# Designing an antibody Fv against a bacterial plasmid stabilization protein

The starting design was an antibody Fv, made of VH and VL domains, with no reliably predicted position on its target, a bacterial plasmid stabilization protein. All structures and outcomes here were computed, not measured.

Target: MTIIKDVYFMNRLYIILRYIARDKKSASKKFENELNQKIKALIDSPYKYRASYYFESNEYRDLIYHGYTIIYKVQSDKILVLDIFKWQEK

Starting design: VH: EVQLVESGGGLVQPGRSLKLSCLASGSTFDDLAMKWIRQAPGKGLEWVASILAGGNNEYYADTVKGRFTISRDNARNTLYLQMTSLRSEDTALYYCAAKKIIDRWLVSEFWGPGTVVTVSS VL: EIVLTQSPTTMAASPGEKVTLNCLASSSVFAITWYQQKSGASPKLWIYGTSKLASGVPNRFSGSGSGTSYSLAISSMEAEDVATYYCLHMSRNMTKTFGAGTKLELK

Folding the sequences together gives this model.
């Protein structure tokens, strides 16, 4: 089983990492490294995180990391990492 | 284009049962997230129950929990709402609705015209 | 449990006017969905994820908000915008709550 990161996810992640790096480069690198480890761990437990709030589908999953939602889809032979965003808060 | 048609509404006495059906066409039924929404005469919308796409996870409003059961038959492209212990406050137009992801970030919803349920003694 | 309070209950606007409809949540929520329902018709998904327009929705519509306060805005009222608008919240356990609606009329 392989992980495929969609270009849309990569572009949004880049924007988030650049935003964090304007304040502190080491925090941006830590965020990226920890997120990549959580995504890699999906291979061992694809259904660990709950069904997607947004899609209302059992095949789409929401990984939560530091207030960000990472949407991914589970397929028979791969995991598609589709998007990263932050829901609006108060 | 998804098309939805509800049926099975009618006039029933309090305490009786009724089963609503919603026939879907125009898309792979398994890929649809589906729900029942009701609207009492002259009132607003009220969510009743939902069932996820690609699974059998079911969710209910507190006002109907324990009395209503949502289910789907993928072979017949049909969503059901089994209603028991009906009360006068269940009187409403019952809509079937389906949610489909058209593109990665575009969501479309399709609604039927509804079926009327009247609970009166 | 979250209660959604929509205001005003009824609003009238002339063609070309800016319209703002409000949805106030009893406690902080993540996102609000909006539905449009014309008299005698089924509801339509209008805005989802607080600010994303559903397919076919004109660009004069926008959605915004955070925390407890959310709104639907029309930059320039048109006659076809006459409808009742409902806000909806979906909880993280997949349950849904509608507001009571705002009826938008042409002045």
């Amino acid at each position: 089983m392989t992980i495929i990161k969609d270009v849309y996810f990569m572009n949004r992640l880049y924007i988030i990492l650049r935003y964090i790096a304007r304040d502190k480069k080491s925090a941006s690198k830590k965020f990226e490294n920890e997120l990549n480890q959580k995504i890699k761990a999906l291979i061992d437990s694809p259904y660990k995180y709950r069904a997607s709030y947004y899609f209302e589908s059992n095949e789409y999953r929401d990984l939560i990391y530091h207030g960000y939602t990472i949407i991914y889809k589970v397929q028979s032979d791969k995991i598609l990492v589709l998007d990263i965003f932050k829901w609006q808060e108060k | 284009e998804v098309q939805l048609v509800e049926s099975g509404g009618g006039l029933v006495q309090p305490g009786r049962s009724l089963k609503l059906s919603c026939l879907a066409s125009g898309s792979t039924f398994d890929d649809l997230a589906m729900k029942w929404i009701r609207q009492a005469p002259g009132k607003g919308l009220e969510w009743v129950a939902s069932i996820l796409a690609g699974g059998n996870n079911e969710y209910y409003a507190d006002t109907v929990k324990g009395r209503f059961t949502i289910s789907r038959d993928n072979a017949r492209n049909t969503l059901y709402l089994q209603m028991t212990s009906l009360r006068s406050e269940d009187t409403a137009l019952y809509y079937c609705a389906a949610k489909k992801i058209i593109d990665r970030w575009l969501v479309s919803e399709f609604w039927g015209p509804g079926t009327v349920v009247t609970v009166s003694s | 449990e979250i209660v959604l309070t929509q205001s005003p209950t009824t609003m009238a606007a002339s063609p070309g006017e800016k319209v703002t409809l409000n949805c106030l949540a009893s406690s902080s929520v993540f996102a609000i969905t909006w539905y449009q329902q014309k008299s005698g018709a089924s509801p339509k998904l209008w805005i989802y994820g607080t600010s994303k327009l559903a397919s076919g929705v004109p660009n004069r519509f926008s959605g915004s908000g955070s925390g407890t306060s959310y709104s639907l805005a029309i930059s320039s009222m048109e006659a076809e915008d006459v409808a009742t608008y409902y806000c909806l919240h979906m909880s993280r356990n997949m349950t849904k709550t509608f507001g009571a609606g705002t009826k938008l009329e042409l002045k």

Numbering is sequential along each chain, and binder residues are marked VH or VL. Each candidate was made from, and compared with, the baseline, meaning the best design so far.

## 1. VH A53G / VL M90K

Binding-wise, VH A53G / VL M90K was predicted to be an improvement, and it became the baseline. The Fv now settled on a target loop. VH G53, in CDR-H2, formed backbone-to-backbone hydrogen bonds with target E56 and N58. VL K90, in CDR-L3, packed and hydrogen-bonded with target Y53 and formed a salt bridge to E56. Glycine may allow a close backbone approach, while lysine complements the glutamate, but neither mutation was tested alone.

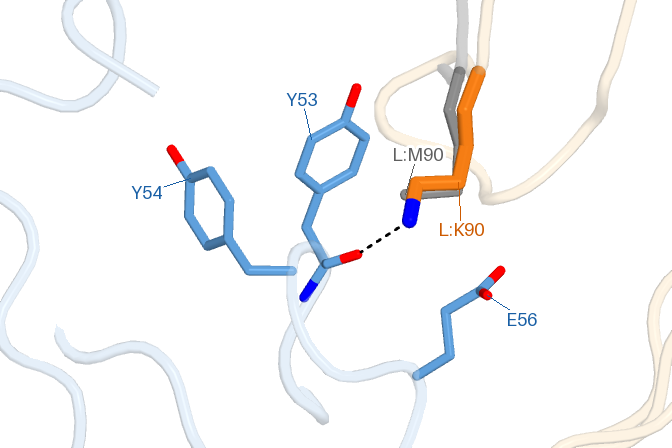
VL M90K near target Y53, Y54 and E56, with the old side chain gray, the new one orange and the target's residues blue. Each close-up shows one of several predicted models, with close polar atoms joined by dashes; a bond that most other predictions lack is treated as absent in the text.

## 2. VH N57T / VL A31F/R92Y

With VH N57T / VL A31F/R92Y, predicted binding went up, and all three mutations were kept. VH T57 turned a glancing contact with target N58 into a hydrogen bond. In CDR-L1, where alanine had only brushed target K90, VL F31 lay against target Y53 and Y54. VL Y92 kept a backbone hydrogen bond to target R50 and traded packing on W87 for R50 and Y53. Aromatic rings plausibly suited this tyrosine-rich patch, though the credit cannot be divided.

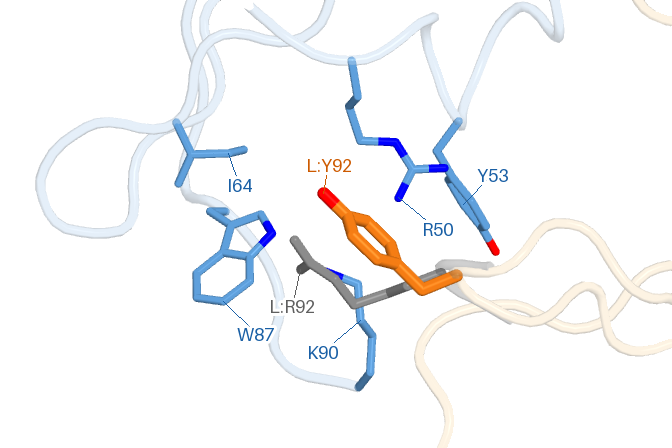
VL R92Y with target R50, Y53, I64, W87 and K90.

## 3. VH R104D / VL F30S/F31V

The model indicated that VH R104D / VL F30S/F31V greatly weakened the interface, leaving no reliable pose. VH R104, in CDR-H3, had formed a salt bridge with target D6, packed on Y8 and hydrogen-bonded to the L82 backbone. An aspartate there could be repelled by D6. The candidate also removed the VL rings that had rested on target Q88, Y53 and Y54, so the cause was ambiguous.

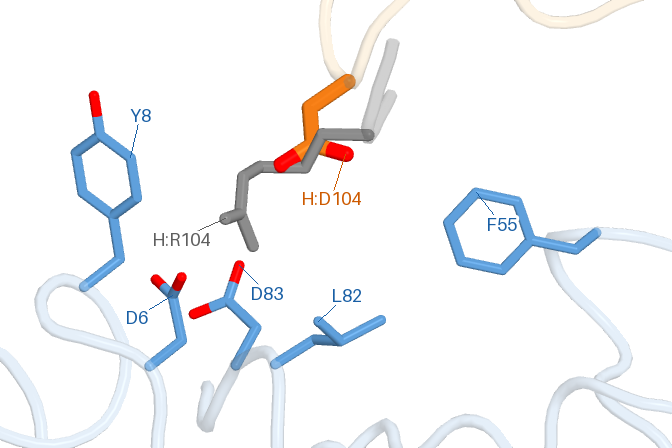
VH R104D, with the variant laid onto the earlier design's pose, beside target D6, Y8, F55, L82 and D83.

## 4. VH L52Y / VL F30R

In the VH L52Y / VL F30R variant, the predicted interaction was weakened. VH L52, in CDR-H2, had packed on target E56 and N58. Tyrosine reached A51, E56, S57 and the S52 backbone but left N58, and VH T57 lost its hydrogen bond to that residue. VL R30 packed on target W87 instead of Q88. The new contacts apparently did not repay the lost ones.

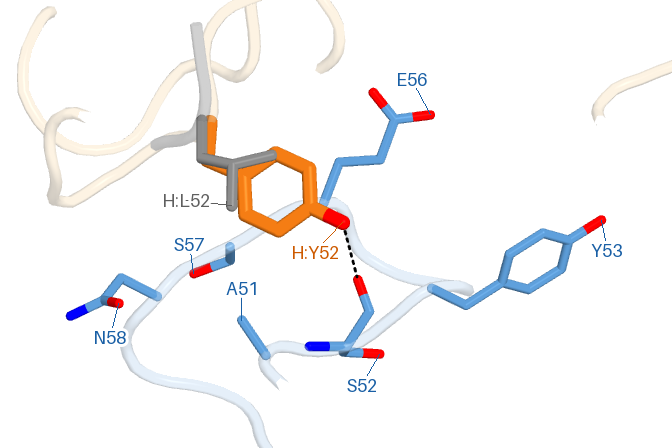
VH L52Y with target A51, S52, Y53, E56, S57 and N58.

## 5. VH L52A

VH L52A was predicted to impair binding severely, and the Fv could no longer be placed with confidence. This single mutation isolated the leucine's role. Alanine was probably too short to replace its packing against target E56 and N58.

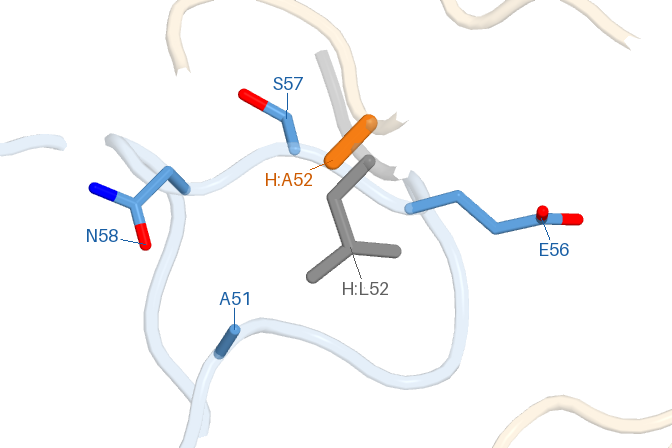
VH L52A with target A51, E56, S57 and N58.

## 6. VH L52M / VL S91T/Y92H

VH L52M / VL S91T/Y92H brought predicted binding below the baseline. Like tyrosine, VH M52 packed on target A51, E56 and S57, and the VH T57 bond to N58 again disappeared. VL T91 only grazed target Y53, as serine had. VL H92 gave up tyrosine's packing on target R50 and Y53 and its backbone bond to R50. Either the VH or the VL losses could have mattered.

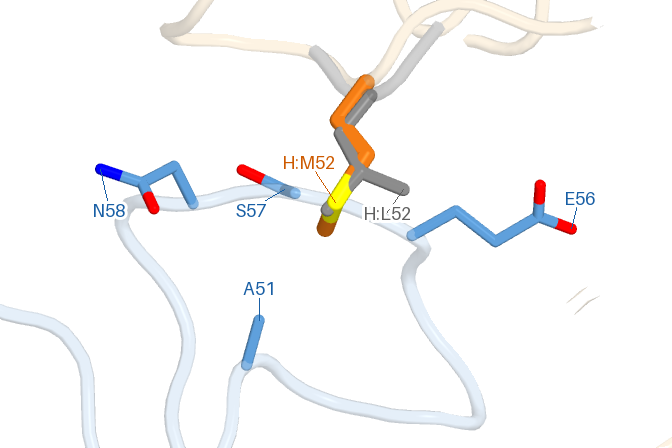
VH L52M with target A51, E56, S57 and N58.

## 7. VH A33H

According to the model, VH A33H weakened the interface sharply, and no dependable pose remained. The CDR-H1 alanine had packed against target E56. A histidine ring likely needed more room than that spot offered.

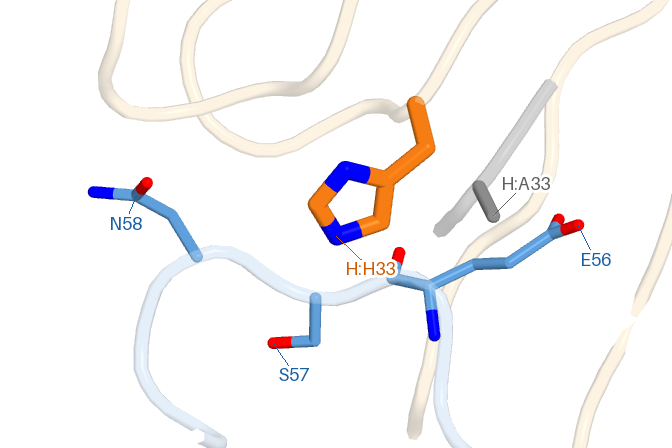
VH A33H with target E56, S57 and N58.

## 8. VL M94Y

In the VL M94Y variant, the modelled interaction was weaker. The CDR-L3 methionine had lain against target Y53 and E56. Tyrosine kept Y53 and added hydrogen bonds to R50 and the A51 backbone, but left E56. Elsewhere, VH W105 lost its hydrogen bond to target D83. Flexible methionine may have fitted beside E56 better than a rigid ring.

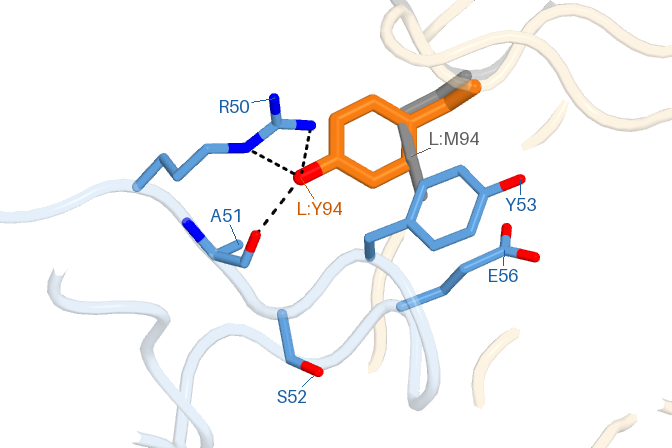
VL M94Y with target R50, A51, S52, Y53 and E56.

## 9. VH G55Y

Binding-wise, VH G55Y was predicted to be impaired. This CDR-H2 position went from skimming target N58 to forming a backbone hydrogen bond with it, while VL M94 lost its packing on target E56. The ring made no evident contact of its own, and may have nudged the binder out of its fit.

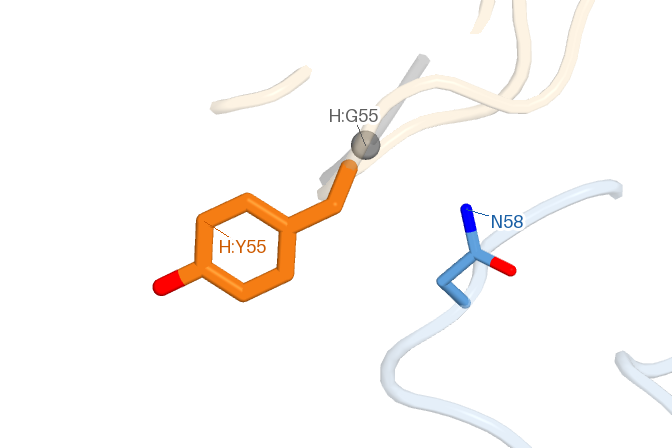
VH G55Y beside target N58.

## 10. VH W105F / VL F31Y

With VH W105F / VL F31Y, predicted binding stayed about level, and the baseline was retained. VH W105, in CDR-H3, had packed on target Y54, F55, I71 and F85 and hydrogen-bonded to D83, whereas phenylalanine packed only on Y8. VL Y31 kept the contacts with target Y53 and Y54. The contacts do not explain why losing so much packing cost so little.

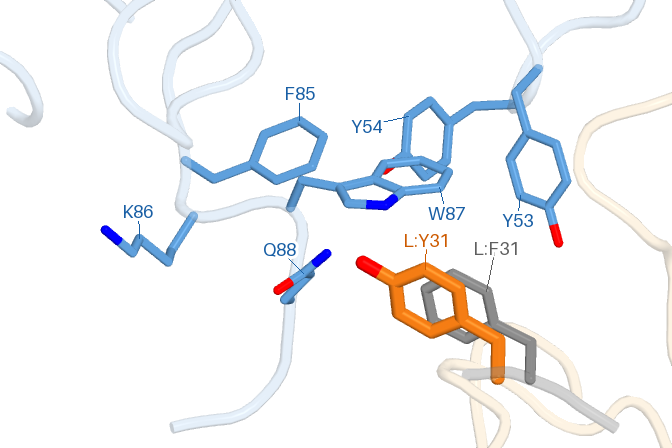
VL F31Y with target Y53, Y54, F85, K86, W87 and Q88.

## 11. VH L52T

The model suggested that VH L52T weakened the interface drastically, with no trustworthy pose. Threonine is shorter and more polar than leucine and, like alanine, probably could not cover target E56 and N58.

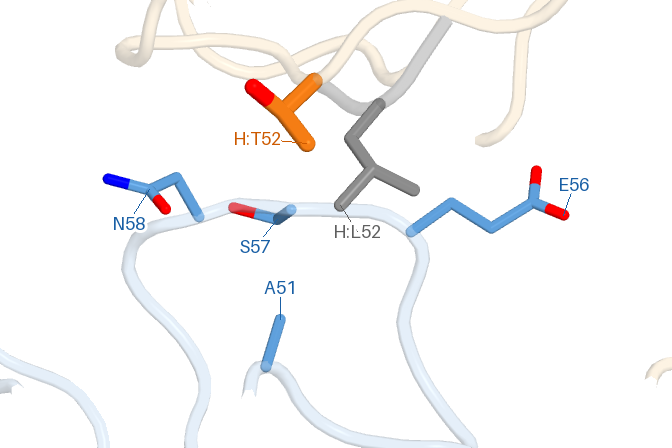
VH L52T with target A51, E56, S57 and N58.

## 12. VH G53Y/R104P

In the VH G53Y/R104P variant, the predicted interaction was much weaker and the pose became uncertain. Tyrosine may have crowded the backbone pairing of VH G53 with target E56 and N58. Proline removed the arginine's salt bridge to target D6 and would also restrict CDR-H3. Either could have sufficed.

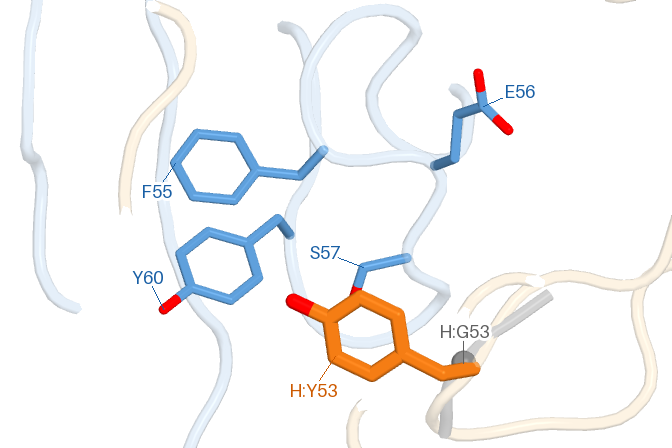
VH G53Y with target F55, E56, S57 and Y60.

## 13. VH L52K / VL F31L

VH L52K / VL F31L was predicted to bind far worse, again without a settled pose. Lysine might seem a partner for target E56, but it replaced leucine's compact packing with a long, charged chain. VL L31 also removed the ring against target Y53 and Y54. Earlier results made VH position 52 the likelier cause, without proving it.

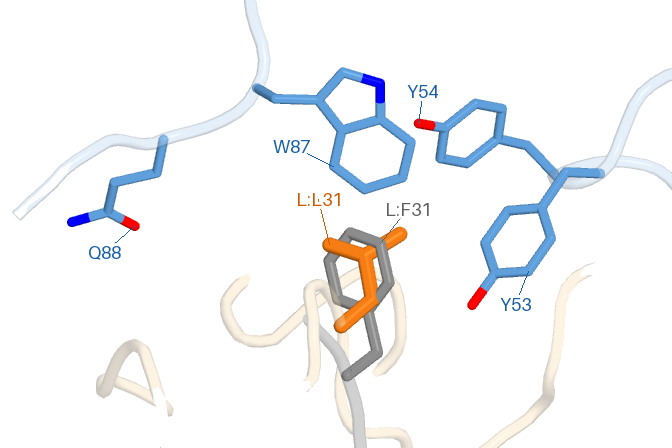
VL F31L with target Y53, Y54, W87 and Q88.

## 14. VH I101V / VL F31D

VH I101V / VL F31D raised predicted binding and became the baseline. In CDR-H3, VH V101 kept isoleucine's packing on target F55 but lost Y60, and VL D31 made only light contact with target Y53. Meanwhile, VH R104 left target D6, Y8 and L82 to pack on Y54 and form a salt bridge with D83, despite nearing the positively charged R12. The smaller side chains may have allowed this rearrangement, though neither was tested alone.

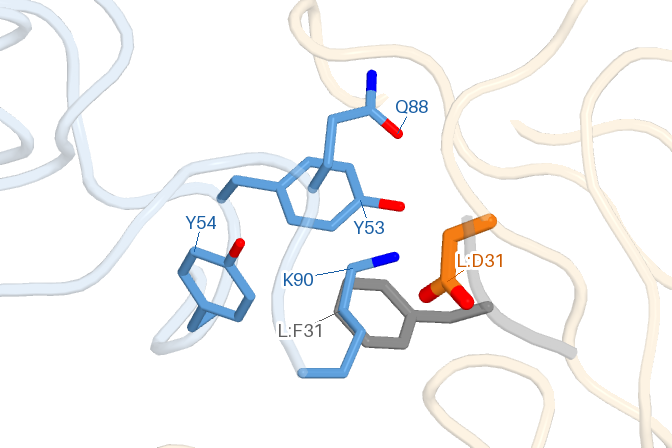
VL F31D with target Y53, Y54, Q88 and K90.

## 15. VL Y92F

The model indicated that VL Y92F strengthened the interface, so it was carried forward. Without the hydroxyl, the ring kept its packing on target Y53 and let go of R50. VH R104 and VL D31 both gained packing on target K90, and the arginine also hydrogen-bonded to its backbone. The benefit may therefore have been indirect, through a closer fit at the target's C-terminus.

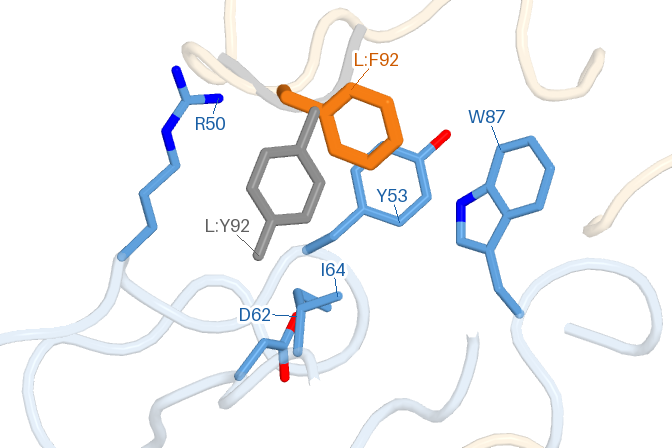
VL Y92F with target R50, Y53, D62, I64 and W87.

## 16. VL F30Q/K96Y

In the VL F30Q/K96Y variant, the predicted interaction was weakened. VL F30 had by now been packing on target Y53, W87 and K90, and glutamine retained only W87. In CDR-L3, VL Y96 replaced a salt bridge to target E56 with a neutral hydrogen bond. VH R104 and VL D31 also lost their packing on target K90. Both the missing ring and the missing charge could have contributed.

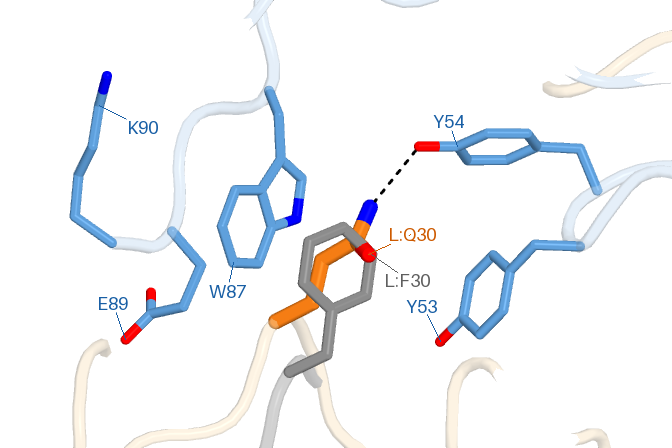
VL F30Q with target Y53, Y54, W87, E89 and K90.

## What this target wants from a binder

The best design was candidate 15, carrying VH A53G/N57T/I101V and VL A31D/M90K/R92F relative to the start. Its predicted binding was far better than the starting design's, although the modelled interface was only moderately confident.

Final design: VH: EVQLVESGGGLVQPGRSLKLSCLASGSTFDDLAMKWIRQAPGKGLEWVASILGGGNTEYYADTVKGRFTISRDNARNTLYLQMTSLRSEDTALYYCAAKKVIDRWLVSEFWGPGTVVTVSS VL: EIVLTQSPTTMAASPGEKVTLNCLASSSVFDITWYQQKSGASPKLWIYGTSKLASGVPNRFSGSGSGTSYSLAISSMEAEDVATYYCLHKSFNMTKTFGAGTKLELK

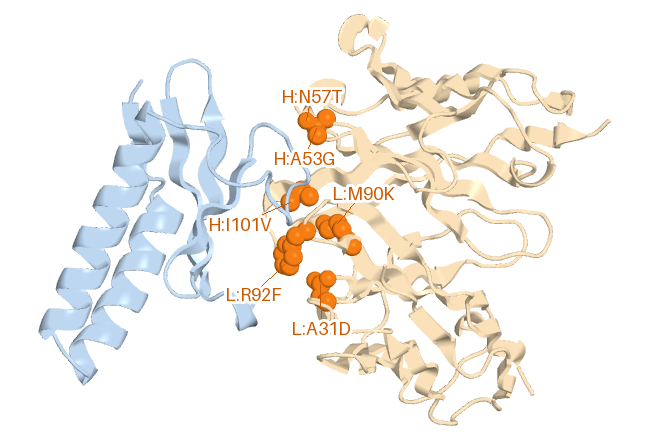
The final complex, with the target pale blue, the binder pale orange and side chains that differ from the start as orange spheres.

The predictions favored a binder built around the target loop from Y53 to N58. Target E56 drew salt bridges from VH K99, VL K90 and VL K96, with packing from a small VH A33 and a flexible VL M94. In CDR-H2, VH G53 paired with the target backbone and VH T57 hydrogen-bonded to N58. Leucine was preferred at VH 52, where every candidate carrying a replacement fared worse.

Around target Y53, the favored design placed phenylalanines at VL 30 and 92, while VL 31 did not need a ring. VH V101 supplied modest hydrophobic packing on target F55, and the long, positive VH R104 engaged target Y54, D83, F85 and K90.

The predictions argued against shortening VH L52 and against rings at VH 33, VH 55 or VL 94. Less certainly, because the mutations came in combinations, they also disfavored bulk at VH 53 and the loss of VH R104, VL F30 or VL K96.